# Nanobody edits against a nuclear transport factor 2 family protein

The target was a nuclear transport factor 2 family protein from Stappiaceae.

Target sequence: MTLEETIDIYCAAWSERDPSYRQDLLGRSVAEDVRYTDPETDVTGIAALVDHISGVLAKRVGAKILRTSSVDSHHGSARFAWQMVNADGTVLPEGLDVVWIDAQSGKLSAVFGFFGPLKREG

Starting nanobody, numbered sequentially: QVQLVESGGGLVQPGGSLRLSCAASGFTLKDYLMIWVRQAPGKGPEWIAYINNGRSETRDDSTKGRFTISRDNAKNTLYLQMTSLKPEDTALYYCARASRDDAGSYYRGPGTQVTVSS

Folding the sequences together gives this model.
């Protein structure tokens, strides 16, 4: 499985409302002890990440989370952009994830999410 | 200067087909997340299909495999092929370019009306 395929399975988990299937998608894409962080949360392990995603999806019925850039990678790290498309077709600003990749399994061992674009200093 | 103009709608009998077009100007269509959205009378808008560079999906819970999104990069034009049309598909259909920077924002066209009726 390519890194792009692994990241796309990971992103699909963020759009999956069935927690059991979400756990299956995460099991195929992230390490059992994955560390996930964003500005609002810091969790470890697939079960905690499944539960966190449940809380996000409960507030945004009908939303999809999509990778919106290529995957840029080097030396066991990668980055990609993503967007949430709300049920009505409106979107949130583009986010950025940086991930670490476990060399043995090819799965994501850590995810560091950031919301919105960087500000330019003027 | 960013413009999206939809066409191809109209009145069609149940079971019929239509191909909607969305002509884009002022930007390169393939570089953006593009979305088909519909709004039925008295209802809120809903996304029905999206495409970005290399990936596309239709919303299966509402379209049930009857719609296909595509694009022609040389013409800078987005398409929605609709088949087996039903009265519940009656809606204003518009294309949207997702904003990367502004929450809840996108550029959209005025839309093209699809009416499915006997």
């Amino acid at each position: 499985m390519t890194l792009e395929e692994t990241i796309d399975i990971y992103c699909a988990a963020w759009s999956e409302r069935d927690p059991s299937y979400r756990q299956d998608l995460l099991g195929r894409s992230v390490a059992e002890d994955v560390r996930y962080t964003d500005p609002e949360t810091d969790v470890t392990g697939i079960a905690a990440l499944v539960d966190h995603i449940s809380g996000v999806l409960a507030k945004r019925v009908g939303a999809k989370i999509l990778r919106t850039s290529s995957v840029d990678s080097h030396h066991g790290s990668a980055r990609f952009a993503w967007q949430m498309v709300n049920a009505d077709g409106t979107v949130l600003p583009e986010g950025l994830d940086v991930v670490w990749i476990d060399a043995q399994s090819g799965k994501l061992s850590a995810v560091f999410g950031f919301f919105g674009p960087l500000k330019r200093e003027g | 200067q960013v413009q999206l103009v939809e066409s191809g709608g109209g009145l069609v009998q149940p079971g019929g087909s239509l191909r909607l077009s969305c002509a884009a100007s002022g930007f390169t269509l393939k570089d953006y997340l593009m979305i088909w959205v519909r709004q039925a009378p008295g209802k809120g808008p809903e996304w029905i299909a999206y495409i970005n560079n290399g990936r596309s999906e239709t919303r299966d819970d509402s379209t049930k495999g009857r719609f296909t999104i595509s694009r022609d990069n040389a013409k800078n034009t987005l398409y929605l092929q609709m088949t087996s049309l039903k009265p519940e598909d009656t809606a204003l259909y518009y294309c949207a370019r997702a904003s990367r920077d502004d929450a809840g924002s996108y550029y959209r066209g005025p839309g093209t009306q699809v009416t499915v009726s006997s």

All structures and effects on binding were computed predictions, not experimental measurements.

## Arginine 55 to glycine, tyrosine 106 to leucine

In the starting binder, the first incumbent, CDR2 Arg55 formed a salt bridge with target Asp8, and CDR3 Tyr106 lay against target Gly89 and Thr90. The mutant scored far below it and could not be placed reliably. Losing the charge pair, the aromatic surface or both may have been responsible.

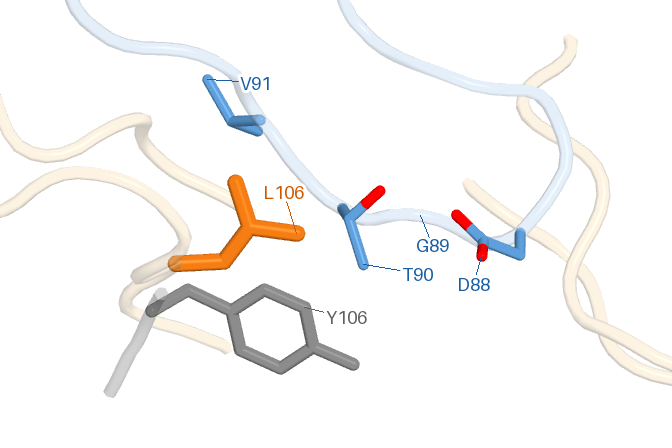
Tyrosine 106 to leucine, with the old side chain gray, the new one orange and target Asp88 through Val91 blue. Each close-up shows one of several predicted models, with close polar atoms joined by dashes; the discussion ignores those that don't recur across predictions.

## Arginine 59 to phenylalanine, alanine 98 to tryptophan

CDR2 Arg59 hydrogen-bonded to the backbone of target Ala87, and CDR3 Ala98 rested on target Val91. These edits were predicted to be very harmful, leaving no dependable binding mode. Phenylalanine cannot make that bond, and tryptophan may have been too bulky.

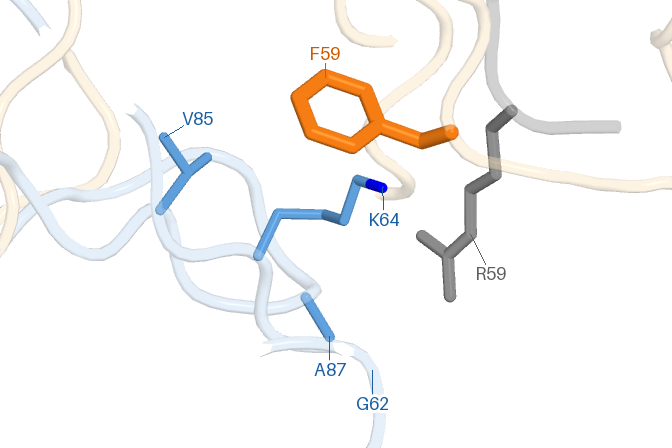
Arginine 59 to phenylalanine, overlaid on the earlier pose near target Lys64 and Ala87.

## Aspartate 101 to threonine, glycine 104 to aspartate

In CDR3, Asp101 grazed target Pro93 and Pro117, while Gly104 shared a backbone hydrogen bond with target Val91. The mutant was inferior by the score. Asp104 held no steady contact, binder Arg100 lost its backbone bond to target Glu94, and binder Ala103 stopped packing against Pro93. Although binder Tyr106 gained a bond to target Gly89, the loop probably fitted less closely.

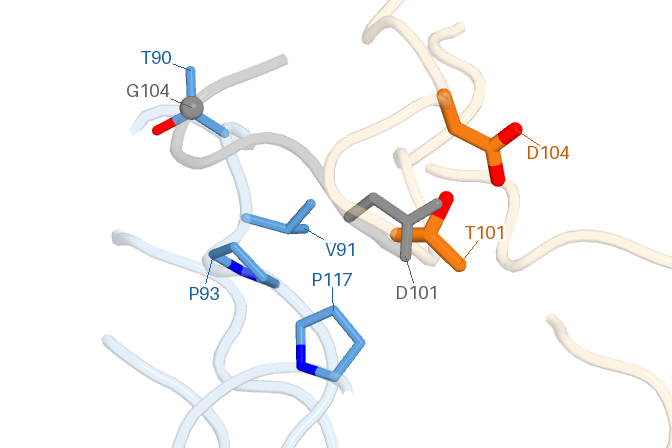
Aspartate 101 to threonine and glycine 104 to aspartate, beside target Val91, Pro93 and Pro117.

## Alanine 98 to valine, aspartate 101 to asparagine

Binder Ala98 contacted target Val91, whereas binder Asp101 was peripheral. The modelled interface deteriorated sharply, and its geometry became uncertain. Branched valine may have crowded Val91, though neither edit was tested alone.

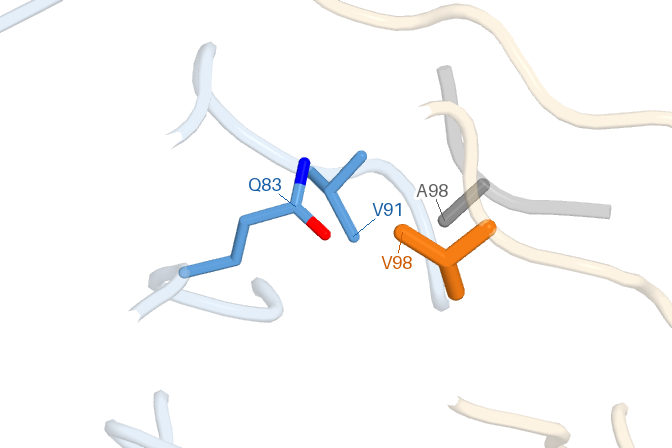
Alanine 98 to valine, with target Gln83 and Val91.

## Isoleucine 35 to tyrosine, glycine 104 to valine

CDR1 Ile35 packed against target Val85, and binder Gly104 bonded to target Val91. The mutant was markedly inferior by the score and lacked a credible placement. Both replacements added bulk where space was possibly limited.

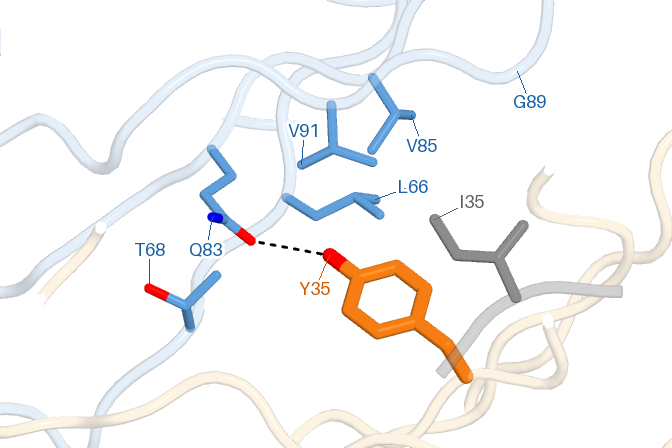
Isoleucine 35 to tyrosine, near target Leu66, Val85 and Val91.

## Asparagine 52 to aspartate, serine 99 to isoleucine

CDR2 Asn52 hydrogen-bonded to the backbone of target Arg67, and the backbone of CDR3 Ser99 bonded to target Gln83. This pair scored far below the incumbent, with no trustworthy complex. Aspartate lacks asparagine's side-chain hydrogen-bond donor, and isoleucine might have distorted CDR3.

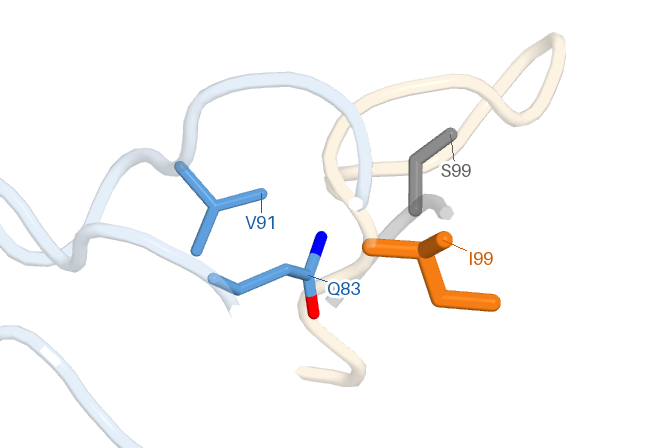
Serine 99 to isoleucine, overlaid on the earlier pose beside target Gln83 and Val91.

## Alanine 103 to leucine, serine 105 to threonine

In CDR3, Ala103 sat against target Pro93, and Ser105 brushed target Val91. The edits were predicted to be strongly harmful, and the binder's position was unresolved. Larger side chains may have held the loop off the target.

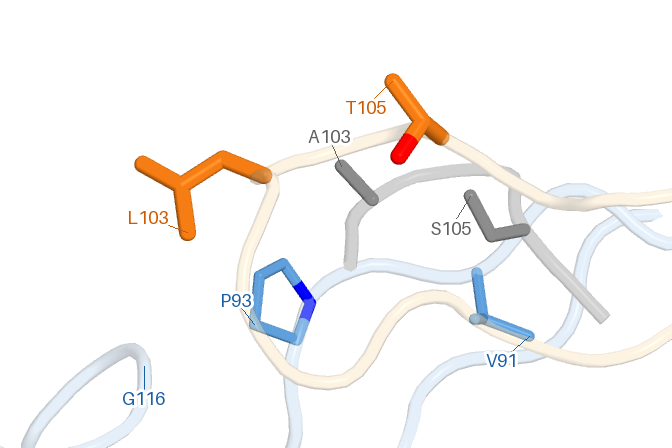
Alanine 103 to leucine and serine 105 to threonine, with target Val91 and Pro93.

## Tyrosine 50 to phenylalanine, arginine 55 to asparagine

CDR2 Tyr50 packed against target Leu66. Binder Arg55 paired with target Asp8 but also lay near the positive target Arg67. The mutant was superior by the score and became the incumbent.

Phe50 kept the Leu66 contact and, like binder Glu57, gained packing against target Lys64. Asn55 only skimmed Asp8 and Arg67. Reduced repulsion or better packing plausibly outweighed the lost salt bridge.

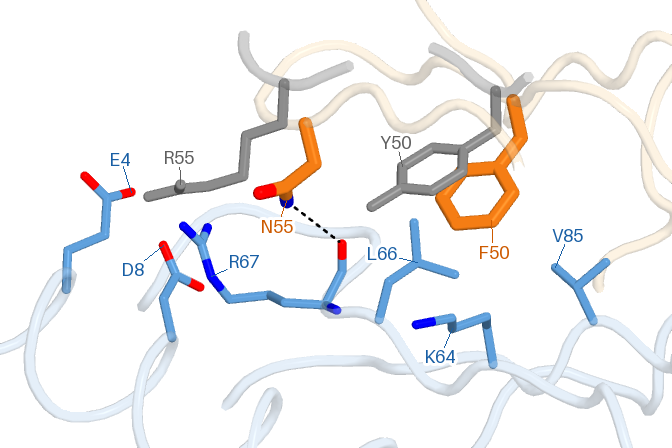
Arginine 55 to asparagine and tyrosine 50 to phenylalanine, with target Asp8, Lys64, Leu66 and Arg67.

## Arginine 100 to leucine, tyrosine 106 to tryptophan

CDR3 Arg100 met target Glu94 through packing and a backbone bond, while binder Tyr106 covered target Gly89 and Thr90. The modelled interface deteriorated severely, leaving no reliable arrangement. Leucine may have suited the acidic neighbour poorly, or tryptophan may not have fitted.

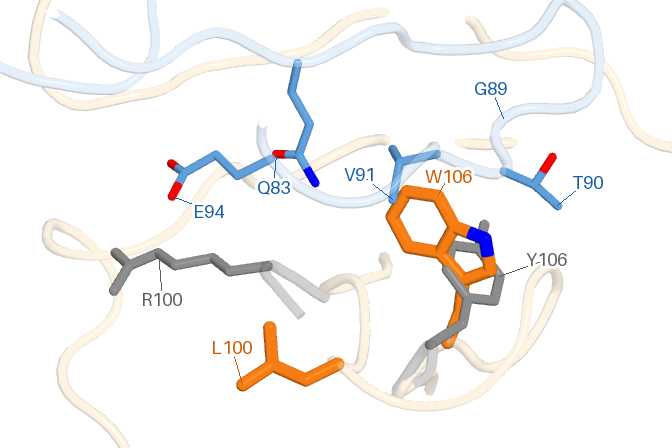
Arginine 100 to leucine and tyrosine 106 to tryptophan, overlaid on the earlier pose near target Gly89, Thr90 and Glu94.

## Asparagine 53 to glycine, aspartate 101 to arginine

CDR2 Asn53 had no consistent target contact, and binder Asp101 scarcely reached target Pro93 and Pro117. The edits were predicted to be helpful together, and both were kept. Arg101 packed against Pro117, probably because of its longer reach. Gly53 made no steady contact, so any contribution was presumably through loop shape.

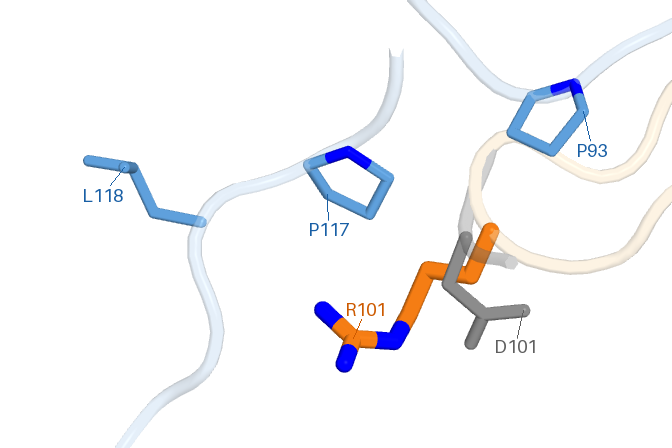
Aspartate 101 to arginine, beside target Pro93, Pro117 and Leu118.

## Arginine 100 to leucine, aspartate 102 to glycine

Binder Arg100 engaged target Glu94, and CDR3 Asp102 lightly touched target Val91 and Pro93. The mutant scored far below the incumbent. It docked differently, with Leu100 against target Trp82, Leu92 and Phe115. These hydrophobic contacts apparently did not compensate for leaving the original arrangement.

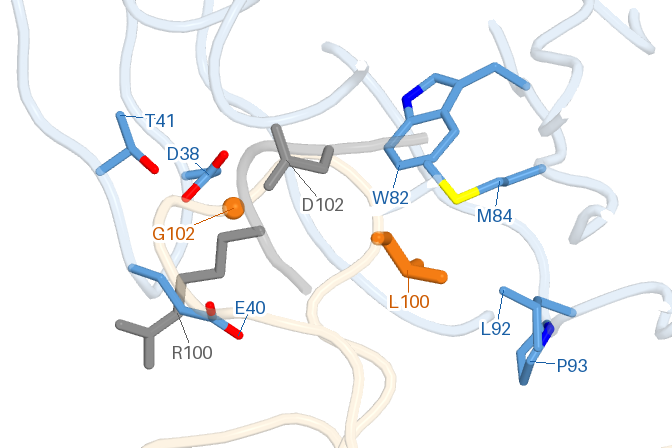
Arginine 100 to leucine and aspartate 102 to glycine, with the old binder overlaid on the new pose near target Asp38, Trp82 and Leu92.

## Glutamate 57 to aspartate, alanine 103 to methionine

CDR2 Glu57 formed a salt bridge with target Lys64, and binder Ala103 contacted target Pro93. The result was greatly inferior by the score, with no convincing placement. Aspartate may have been too short for the bridge, or methionine too large beside the proline.

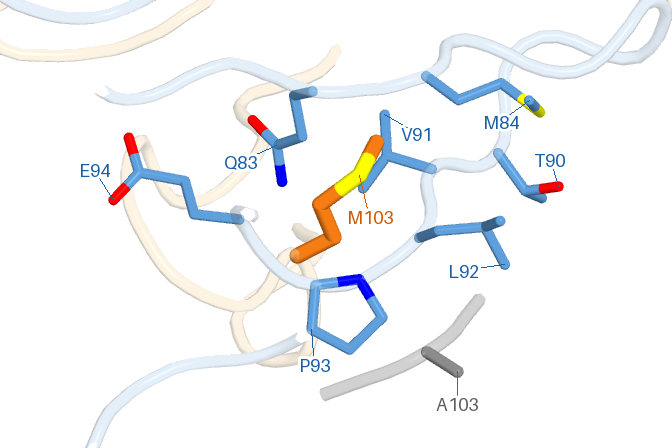
Alanine 103 to methionine, overlaid on the earlier pose near target Val91 through Glu94.

## Arginine 101 to isoleucine, aspartate 102 to isoleucine

Binder Arg101 lay against target Pro117, and binder Asp102 grazed target Val91 and Pro93. The pair was predicted to be highly harmful. Both isoleucines made only glancing contact, suggesting that they added exposed hydrophobic surface while giving up the Pro117 packing.

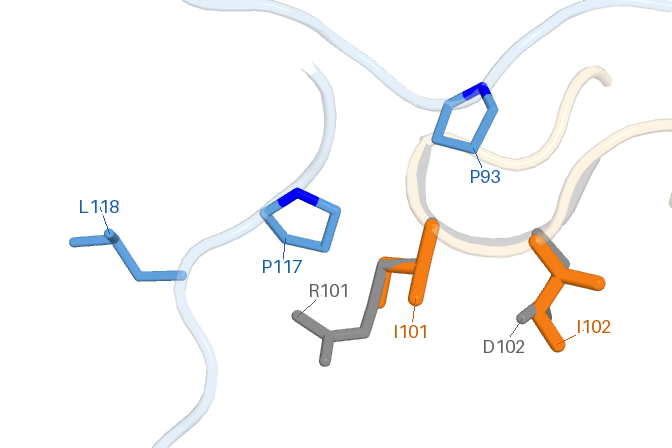
Arginine 101 and aspartate 102 each to isoleucine, with target Pro93 and Pro117.

## Serine 99 to isoleucine, glycine 104 to leucine

Binder Ser99 and Gly104 bonded through their backbones to target Gln83 and Val91, respectively. The mutant scored far below the incumbent, and its orientation was uncertain. Bulky side chains probably obstructed the close approach those bonds required.

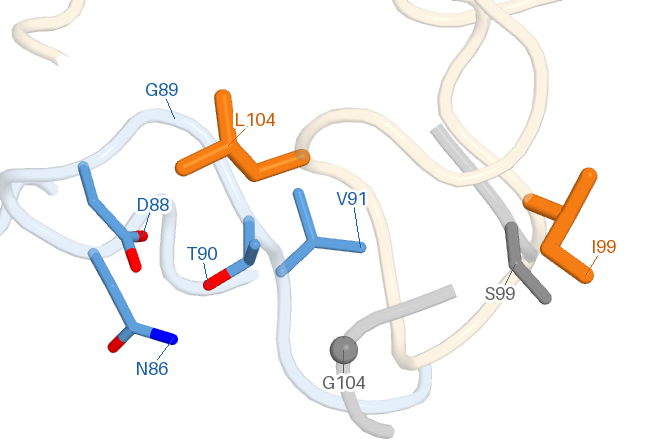
Glycine 104 to leucine and serine 99 to isoleucine, overlaid on the earlier pose near target Asp88 through Val91.

## Phenylalanine 50 to tyrosine, asparagine 52 to alanine

Binder Phe50 by then contacted target Lys64, Leu66 and Val85, and binder Asn52 bonded to the backbone of target Arg67. The modelled interface improved greatly, and this mutant became the incumbent.

The restored Tyr50 kept the same partners, Ala52 packed against Leu66, and the binder shifted. In CDR1, Asp31 gained a bond to the backbone of target Ser70, and Leu33 reached target Thr68 and Val91. Binder Ile35 lost its packing with Val85, and framework Trp47 lost contacts with target Gly62 and Lys64. The small, nonpolar alanine may have allowed better seating, although its effect was not isolated.

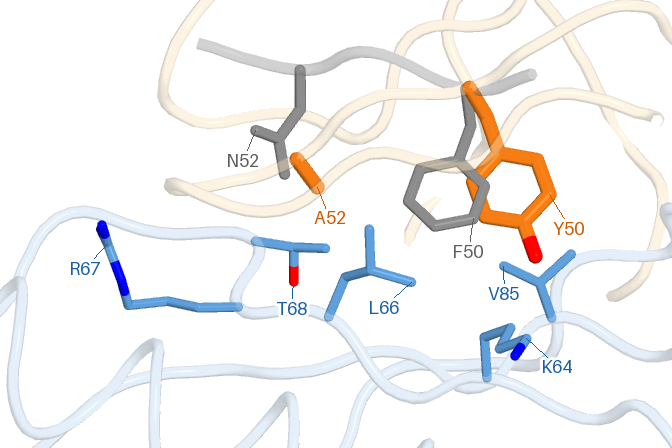
Phenylalanine 50 to tyrosine and asparagine 52 to alanine, with target Lys64, Leu66, Arg67 and Val85.

## Glycine 53 to asparagine, alanine 98 to glycine

Binder Gly53 now shared a backbone bond with target Arg67, and binder Ala98 still rested on target Val91. The mutant was far inferior by the score. Asn53 bonded to the backbones of target Arg67 and Thr68, but Gly98 hardly reached Val91. Binder Leu33 also lost Val91, and binder Asp31 and Trp47 lost their bonds to target Ser70 and Ala87. Contacts gained elsewhere apparently did not offset these losses.

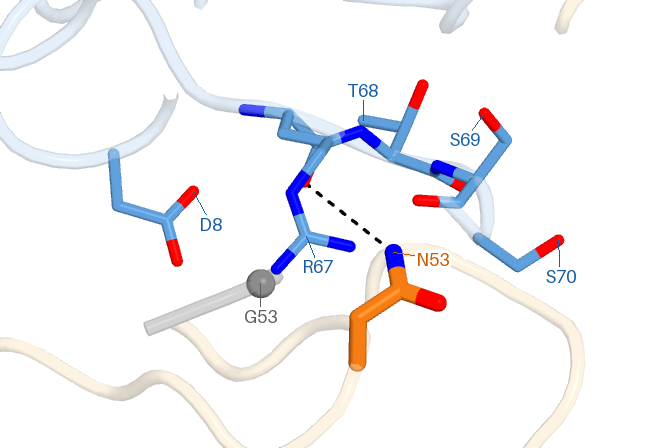
Glycine 53 to asparagine, with target Asp8 and Arg67 through Ser70.

## The resulting design and what the predictions favored

The best design scored far above the start. It carried asparagine 52 to alanine, asparagine 53 to glycine, arginine 55 to asparagine and aspartate 101 to arginine.

Final sequence: QVQLVESGGGLVQPGGSLRLSCAASGFTLKDYLMIWVRQAPGKGPEWIAYIAGGNSETRDDSTKGRFTISRDNAKNTLYLQMTSLKPEDTALYYCARASRRDAGSYYRGPGTQVTVSS

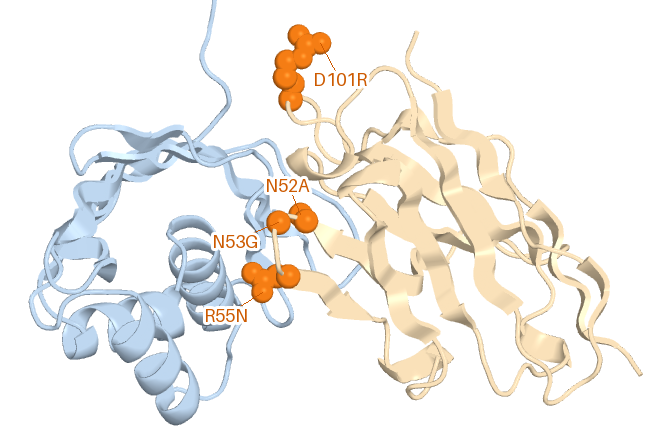
The final complex, with the target pale blue, the binder pale orange and side chains differing from the start as orange spheres.

Because edits came in pairs, preferences at single positions remained inferences. Against the target strand bearing Lys64, Leu66 and Arg67, the predictions favored a binder with an aromatic ring at 50, small residues at 52 and 53, neutral asparagine at 55 and glutamate at 57 for the salt bridge. Binder Asp31, Leu33 and Trp47 supplied flanking hydrogen bonds and packing.

In CDR3, they favored backbone bonds from Ser99, Arg100 and Gly104 to target Gln83, Glu94 and Val91, alanines at 98 and 103 against target Val91 and Pro93, tyrosine at 106, and a long arginine at 101 reaching target Pro117. They disfavored mutants that added bulk at binder positions 98, 99, 103 or 104, removed the methyl group at 98, or placed branched hydrophobic residues at 100 through 102.